The starting design was a nanobody modelled against a bacterial DUF2283 domain-containing protein, lying across the target's strands and adjoining loops with all three complementarity-determining regions (CDRs) and part of its framework.

Target sequence: MKAEYDKETDTLTITLRNARVKESDEVRPGVIADFGYDGGVVGFEILQASKVVEQADEWSRGDSSDIDGQTARSK

Starting nanobody: QLQLVESGGGLVQPGGSLRLSCEASGFIISEYNMYWYRQAPGKQRELVAFITIGGGTDYADSVKGRFTISRDNAKNTVYLQMNSLRPEDTAIYYCAKRSQYVWDRKFYWGKGTPVTVSS

Co-folded model of the target and the binder:
């Protein structure tokens, strides 16, 4: 599982599997689920992520497996 | 060759309306999530609206109830109807899509169309 934050668009992208997207739906306000050709979820797009996810820019380092010890970048 | 071309921007009075168009070539718009973003000078790009592959739509809170995203698959074009415009809506408006491959989810942008809301 990989998480990437795009500062230019304020978008957090969560990738569960490397697959082509066939279908997408908004499952909650500003949260899009992406589905592959097998019907399974392949990822999420969290739009306006700074309004929903505290310290979203810390995810710009990609892989989210490093959970603890991150320093807050509070403004 | 993938291309997004926005048009319909201009100068408008507060309370006025504009319809922006984004004509796509090189791909079929109904196969992608399509987005409108805007950027004022010195600011990051801000989400305005999106339409998912399934046809669901949503909007940033600042434009909800005033703006409407739609698409015309026969013309391969995405629209943004902007009503009740305010000075804070002044920005360059960009149409965008993302790659259908999750390993390459970068945004692809049009050239932008400027919108100025001023009396």
């Amino acid at each position: 599982m990989k998480a990437e934050y795009d500062k230019e668009t304020d978008t957090l992208t969560i990738t569960l599997r490397n697959a082509r997207v066939k279908e997408s739906d908004e499952v909650r306000p500003g949260v899009i689920a992406d589905f592959g050709y097998d019907g399974g979820v392949v990822g999420f797009e969290i739009l306006q992520a700074s309004k929903v996810v505290e310290q979203a820019d810390e995810w710009s380092r990609g892989d989210s497996s490093d959970i603890d010890g991150q320093t807050a970048r509070s403004k | 060759q993938l291309q997004l071309v926005e048009s319909g921007g201009g100068l408008v009075q507060p309370g006025g309306s504009l319809r922006l168009s984004c004509e796509a070539s090189g791909f079929i718009i109904s196969e992608y999530n399509m987005y409108w973003y805007r950027q004022a000078p010195g600011k990051q790009r801000e989400l305005v609206a999106f339409i998912t592959i399934g046809g669901g739509t949503d909007y940033a809170d600042s434009v909800k109830g005033r703006f409407t995203i739609s698409r015309d698959n026969a013309k391969n074009t995405v629209y943004l109807q902007m009503n009740s415009l305010r000075p804070e809506d002044t920005a360059i408006y960009y149409c965008a899509k993302r790659s259908q491959y999750v390993w390459d989810r970068k945004f692809y942008w049009g050239k932008g169309t400027p919108v100025t809301v001023s009396s």

With each chain numbered sequentially, binder Asn33, Tyr35, Arg98 and Arg105 converged on target Glu45. CDR2 lay along the target strand from Glu23 to Glu26, while CDR3 reached from target Thr9 to Val21. All structures and changes in binding described here came from computational assessment of predicted interfaces, not from measurement.

The first design, Asn33Thr + Thr52Glu + Gln100Phe, was expected to reduce affinity sharply. Originally, Asn33 had hydrogen-bonded to target Ser24 and Glu45, Thr52 had rested on target Asp25 and Ile32, and Gln100 had paired with the backbone of target Val21. The variant could not be placed reliably, so repulsion between Glu52 and the acidic strand remained only a possible cause.

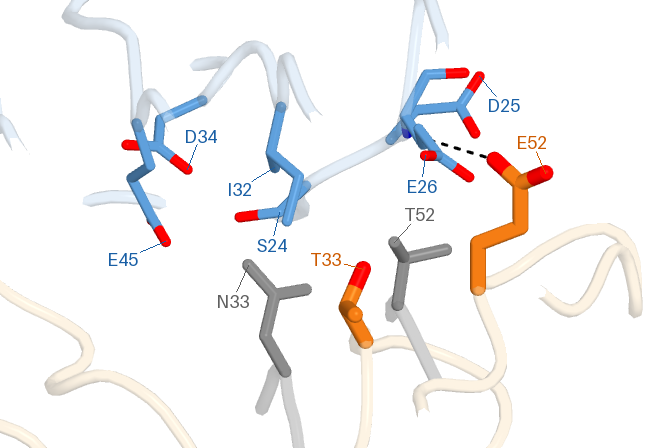
Thr52Glu and Asn33Thr near target Ser24, Asp25 and Glu45, with old side chains in gray, new ones in orange and target residues in blue. Here and below, any dashes link polar atoms that lie close in one sampled model; only those that persist from model to model count as bonds in the text.

Phe50Pro made the starting nanobody less likely to bind, by the model. The phenyl ring had covered target Glu26, Ile32 and Leu47. No dependable pose emerged, but proline presumably sacrificed that packing and may have distorted the binder's strand.

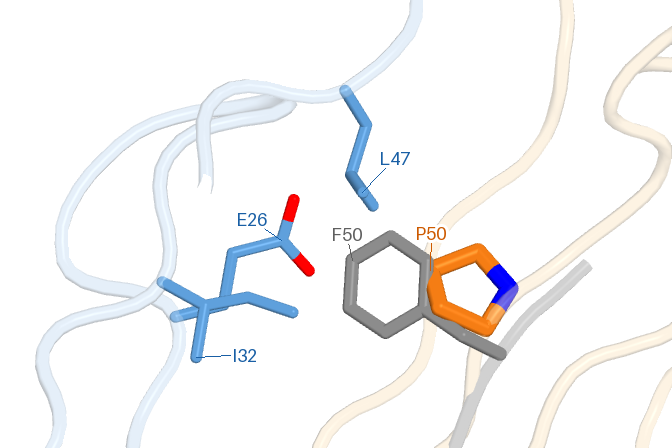
Phe50Pro beside target Glu26, Ile32 and Leu47.

A large loss of affinity was predicted for Thr52Lys + Tyr101Asp + Phe107Ser. These substitutions replaced the residues lying against target Asp25 and Ile32, Arg20, and Thr9 and Thr11, respectively. With the new binding geometry uncertain, the loss could not be traced to any one site.

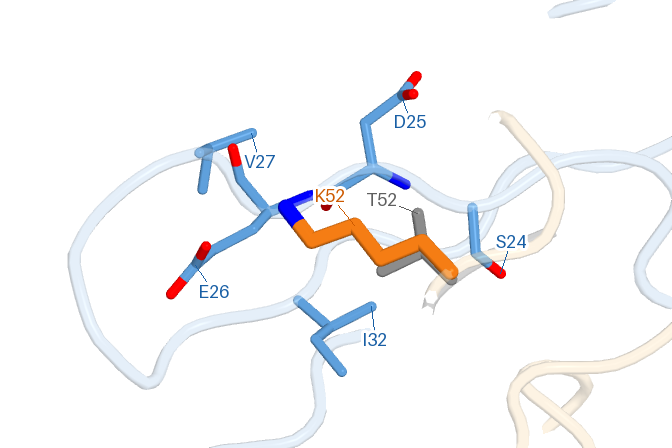
Thr52Lys, overlaid on the earlier design's pose, near target Asp25, Glu26 and Ile32.

Tyr35Arg + Tyr101Arg + Arg105Ser was expected to reduce affinity. Arg35 formed a salt bridge with target Glu45 but lost the tyrosine's packing against target Leu47, and Arg101 found no stable partner. Ser105 exchanged salt bridges to target Asp34 and Glu45 for a hydrogen bond to Glu4. A new bridge from binder Arg98 to target Asp34 apparently did not compensate.

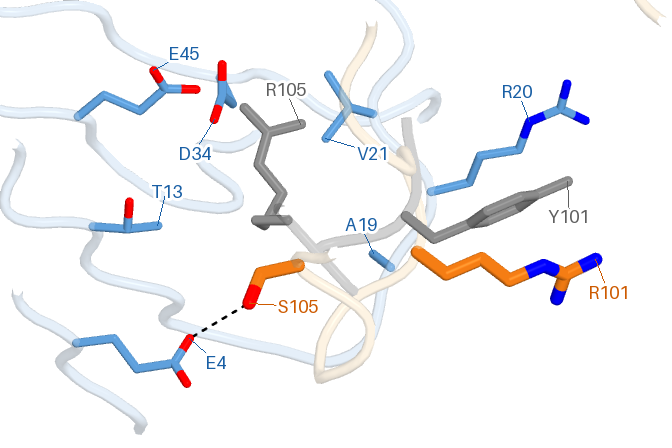
Arg105Ser and Tyr101Arg with target Glu4, Arg20, Asp34 and Glu45.

By the model, Phe50Arg + Gln100Val + Tyr101Arg was far less likely to bind than the starting design, which remained the current lead. No trustworthy pose was obtained, although losing the ring over target Ile32 and Leu47 may again have contributed.

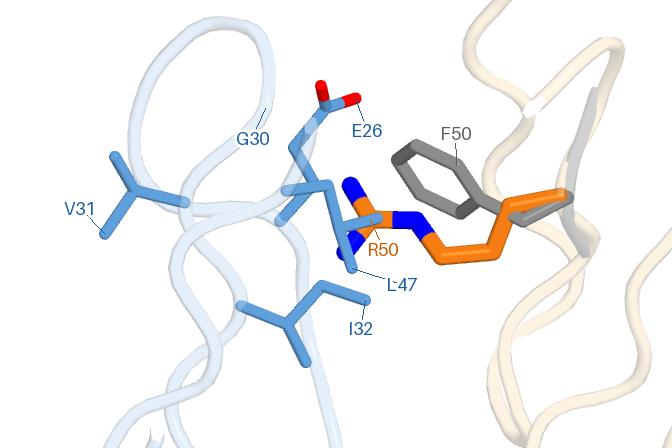
Phe50Arg, superimposed on the earlier design's pose, near target Glu26, Ile32 and Leu47.

Gln100Asn + Tyr101Asp was expected to enhance affinity and became the current lead. Neither new residue held a steady contact, whereas their predecessors had engaged target Val21 and Arg20. Instead, binder Trp103 gained contacts with target Met1 and Lys2. The benefit may therefore have come from a repositioned CDR3, since the contacts at the substituted sites did not explain it.

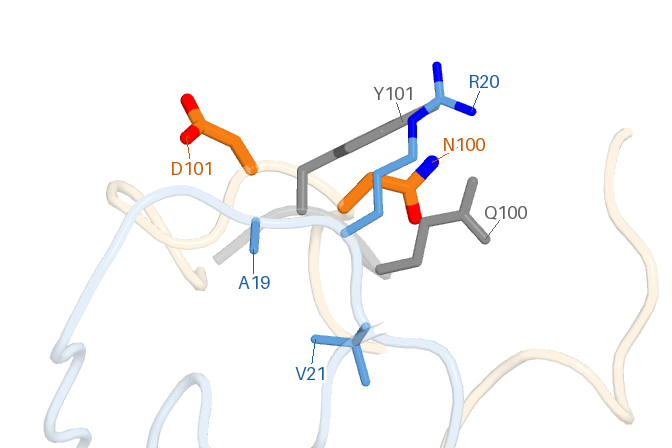
Gln100Asn and Tyr101Asp beside target Ala19, Arg20 and Val21.

Adding Val102Tyr + Lys106Gln + Phe107Met to this lead lowered the predicted affinity. Tyr102 reached target Arg17 and Asn18 but gave up target Val42 and a backbone hydrogen bond to Thr15. Met107 kept target Thr9 while losing Thr11, and position 106 had no steady contact in either form. Poorer fit at 102 or 107 seemed the likeliest cause.

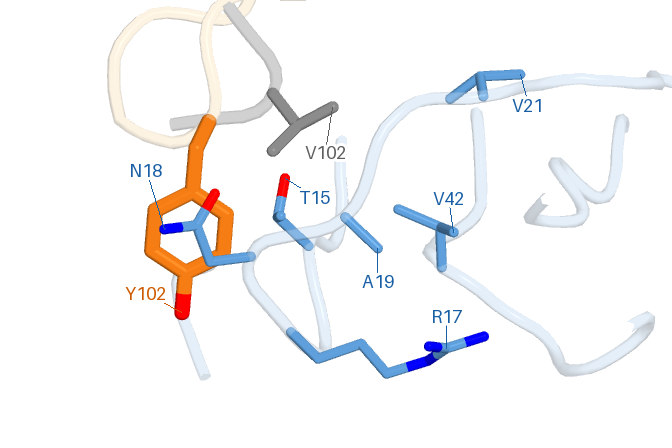
Val102Tyr among target Thr15, Arg17, Asn18 and Val42.

Phe107Trp alone made binding more likely, by the model, and was carried forward. Tryptophan preserved the packing on target Thr9 and Thr11 and added hydrogen bonds to Asp6 and Thr9. Its indole offers both a broad face and an NH donor, which probably suited this polar patch. Binder Tyr37 also gained hydrogen bonds there.

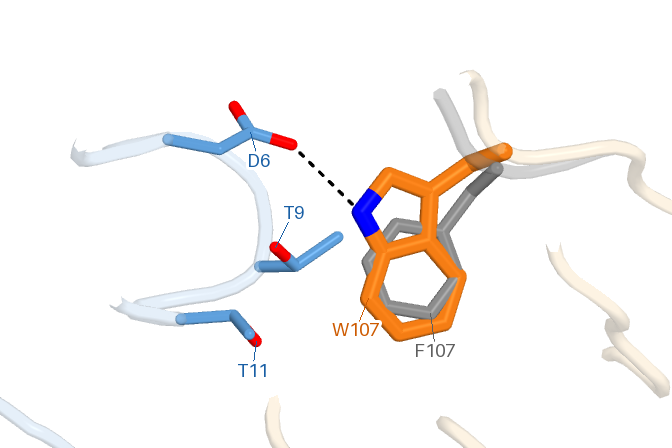
Phe107Trp against target Asp6, Thr9 and Thr11.

With Ile53Asn, affinity was expected to fall. Isoleucine had lain against target Glu23 and Ser24; asparagine retained Glu23 and bonded to the backbone of target Lys22 and Ser24. However, binder Thr52 lost contacts with target Ser24 and Ile32, and binder Asn33 its bond to target Glu45, suggesting that the new bonds came at their neighbours' expense.

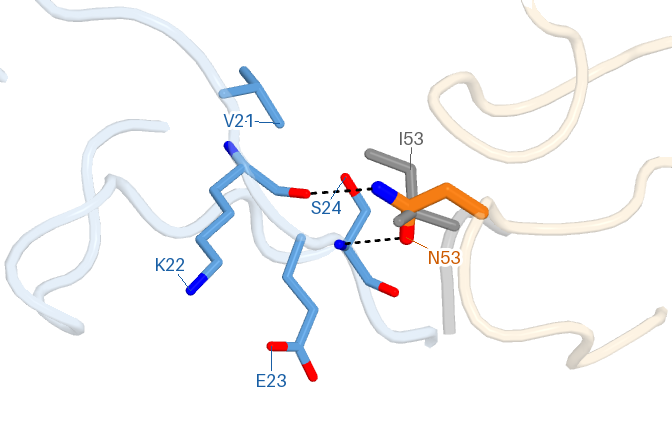
Ile53Asn alongside target Lys22, Glu23 and Ser24.

Arg98Lys left the nanobody less likely to bind in the model. Lysine maintained both the hydrogen bond to target Thr13 and the salt bridge to Glu45, so the contacts did not account for the decline. Arginine's flat guanidinium group may have offered better bonding geometry.

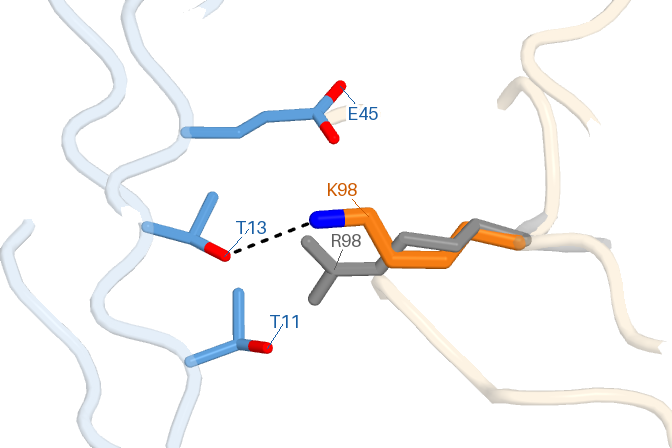
Arg98Lys with target Thr11, Thr13 and Glu45.

Gly54Arg + Asp58Asn was expected to reduce affinity greatly. Arg54 kept the backbone bond to target Ser24 and added a salt bridge to Glu23, while Asn58 replaced a like-charge approach to target Glu26 with a hydrogen bond. These seemingly favorable changes left the result unexplained, although binder Trp103 lost target Met1 and binder Trp107 its bond to target Thr9.

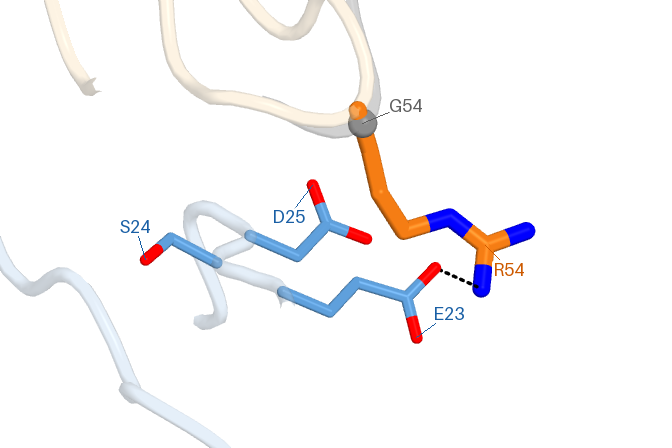
Gly54Arg near target Glu23, Ser24 and Asp25.

The model judged Ile53Trp + Gly54Tyr much less likely to bind. Both rings touched target Glu23, but the backbone bond from position 54 to target Ser24 disappeared, as did the contacts of binder Thr52 with target Ser24 and Ile32. Two adjacent bulky residues may have pushed CDR2 out of alignment with the strand.

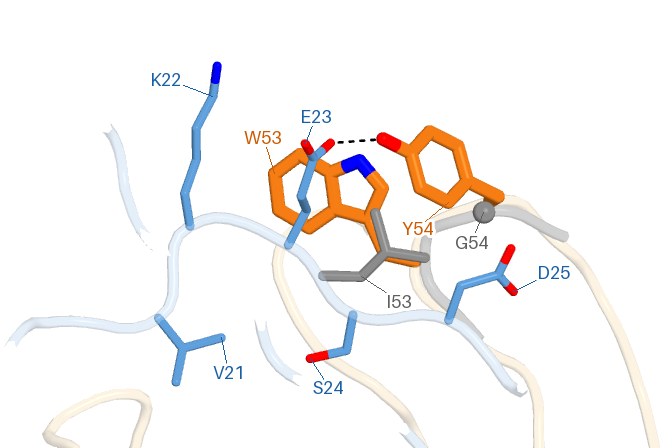
Ile53Trp and Gly54Tyr along target Val21 to Asp25.

Predicted affinity dropped steeply with Asp58Asn + Val102Met. Asn58 again bonded to target Glu26, and Met102 traded packing on target Thr15 for Val21 while retaining Asn18 and Val42. The contacts offered no clear cause, but Asp58Asn had now appeared in two large losses.

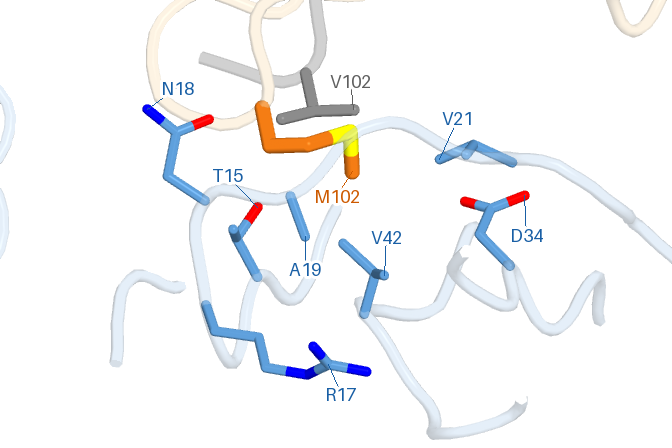
Val102Met among target Thr15, Asn18, Val21 and Val42.

Gly54Arg + Val102Met + Trp103Ala was expected to enhance affinity, and this design became the current lead. Arg54 formed salt bridges with target Glu23 and Asp25. Met102 settled among target Thr15, Asn18, Ala19, Val21 and Val42, pairing its backbone with Ala19. Ala103 retained only target Asn18 from the tryptophan's broad footprint, and binder Asn100 gained a backbone bond to target Val21. The smaller residue may have let the loop seat differently, but none of the substitutions was tested alone.

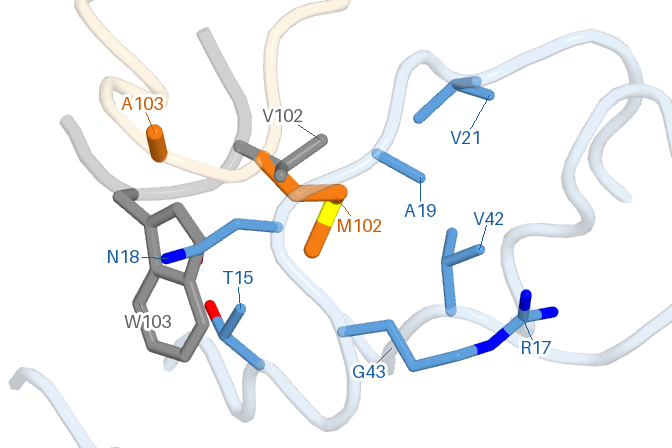
Val102Met and Trp103Ala with target Thr15, Asn18, Ala19, Val21 and Val42.

Against that lead, Tyr32Glu + Asp58Tyr + Asn100Gly was less likely to bind, by the model. Glu32 lost a glancing contact with target Arg20, and Tyr58 left target Glu26 for Pro29, Gly30 and Gln48. Gly100 kept its backbone bond to target Val21 but not the packing. That loss, with the broken bridge from binder Arg54 to target Asp25, may have outweighed the new contacts.

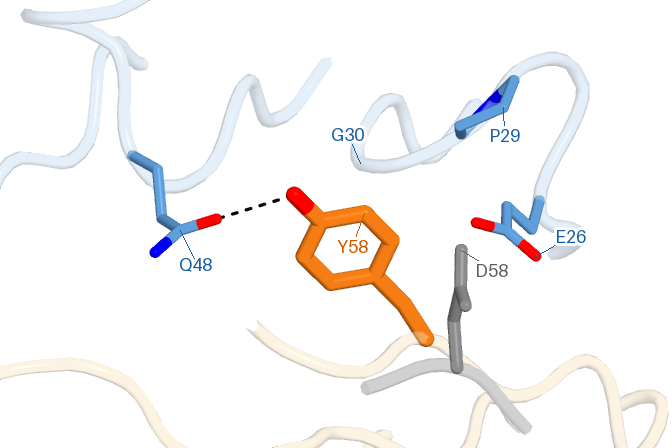
Asp58Tyr near target Glu26, Pro29, Gly30 and Gln48.

Asn33Ser + Arg98Leu + Ala103Glu was expected to reduce affinity severely. Glu103 still touched target Asn18, but target Glu45 lost its salt bridge from position 98 and its hydrogen bonds from binder positions 33 and 35. Leucine lay against the carboxylate instead, plausibly covering a charge that it could not satisfy.

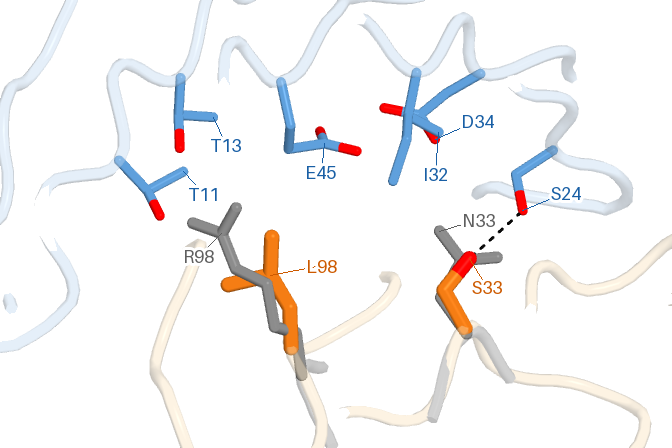
Arg98Leu and Asn33Ser around target Thr13, Ser24 and Glu45.

The best design overall thus carried Gly54Arg + Gln100Asn + Tyr101Asp + Val102Met + Trp103Ala + Phe107Trp. Its interface was predicted with confidence, and by the model it was far more likely to bind than the starting nanobody.

Final nanobody: QLQLVESGGGLVQPGGSLRLSCEASGFIISEYNMYWYRQAPGKQRELVAFITIRGGTDYADSVKGRFTISRDNAKNTVYLQMNSLRPEDTAIYYCAKRSNDMADRKWYWGKGTPVTVSS

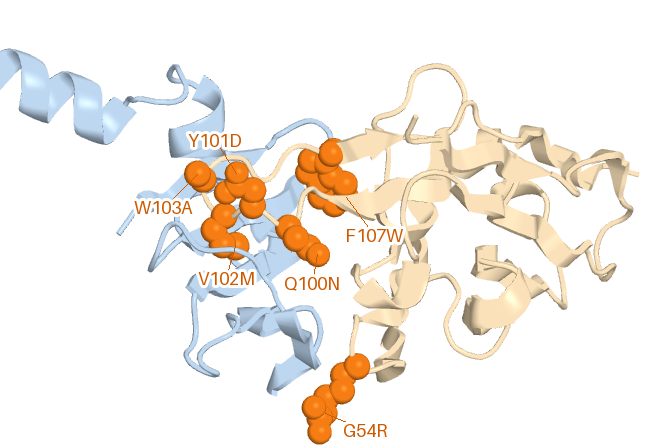
The final complex, with the target in pale blue, the binder in pale orange and side chains that differ from the start as orange spheres.

Taken together, the predictions favored a binder that surrounded target Glu45 with hydrogen-bond donors and positive charge, supplied by Asn33, Tyr35, Arg98 and Arg105; at 98, even lysine fell short. Around this centre they favored Phe50 over target Ile32 and Leu47, isoleucine rather than asparagine at 53, and tryptophan at 107 for the patch formed by target Asp6, Thr9 and Thr11. Binder Arg54 facing the acidic strand, flexible Met102 reaching target Val21 and Val42, and small Ala103 were supported only as a set, as was the pair Asn100 and Asp101.

The predictions argued against removing the ring at binder position 50, crowding 53 and 54 with aromatics, or stripping polar partners from target Glu45. Charged residues at binder position 52 and replacements of Asp58 also appeared only in poorer designs, though always alongside other substitutions. Extra hydrogen bonds did not by themselves ensure higher predicted affinity, so each was best judged together with what the rest of the interface lost.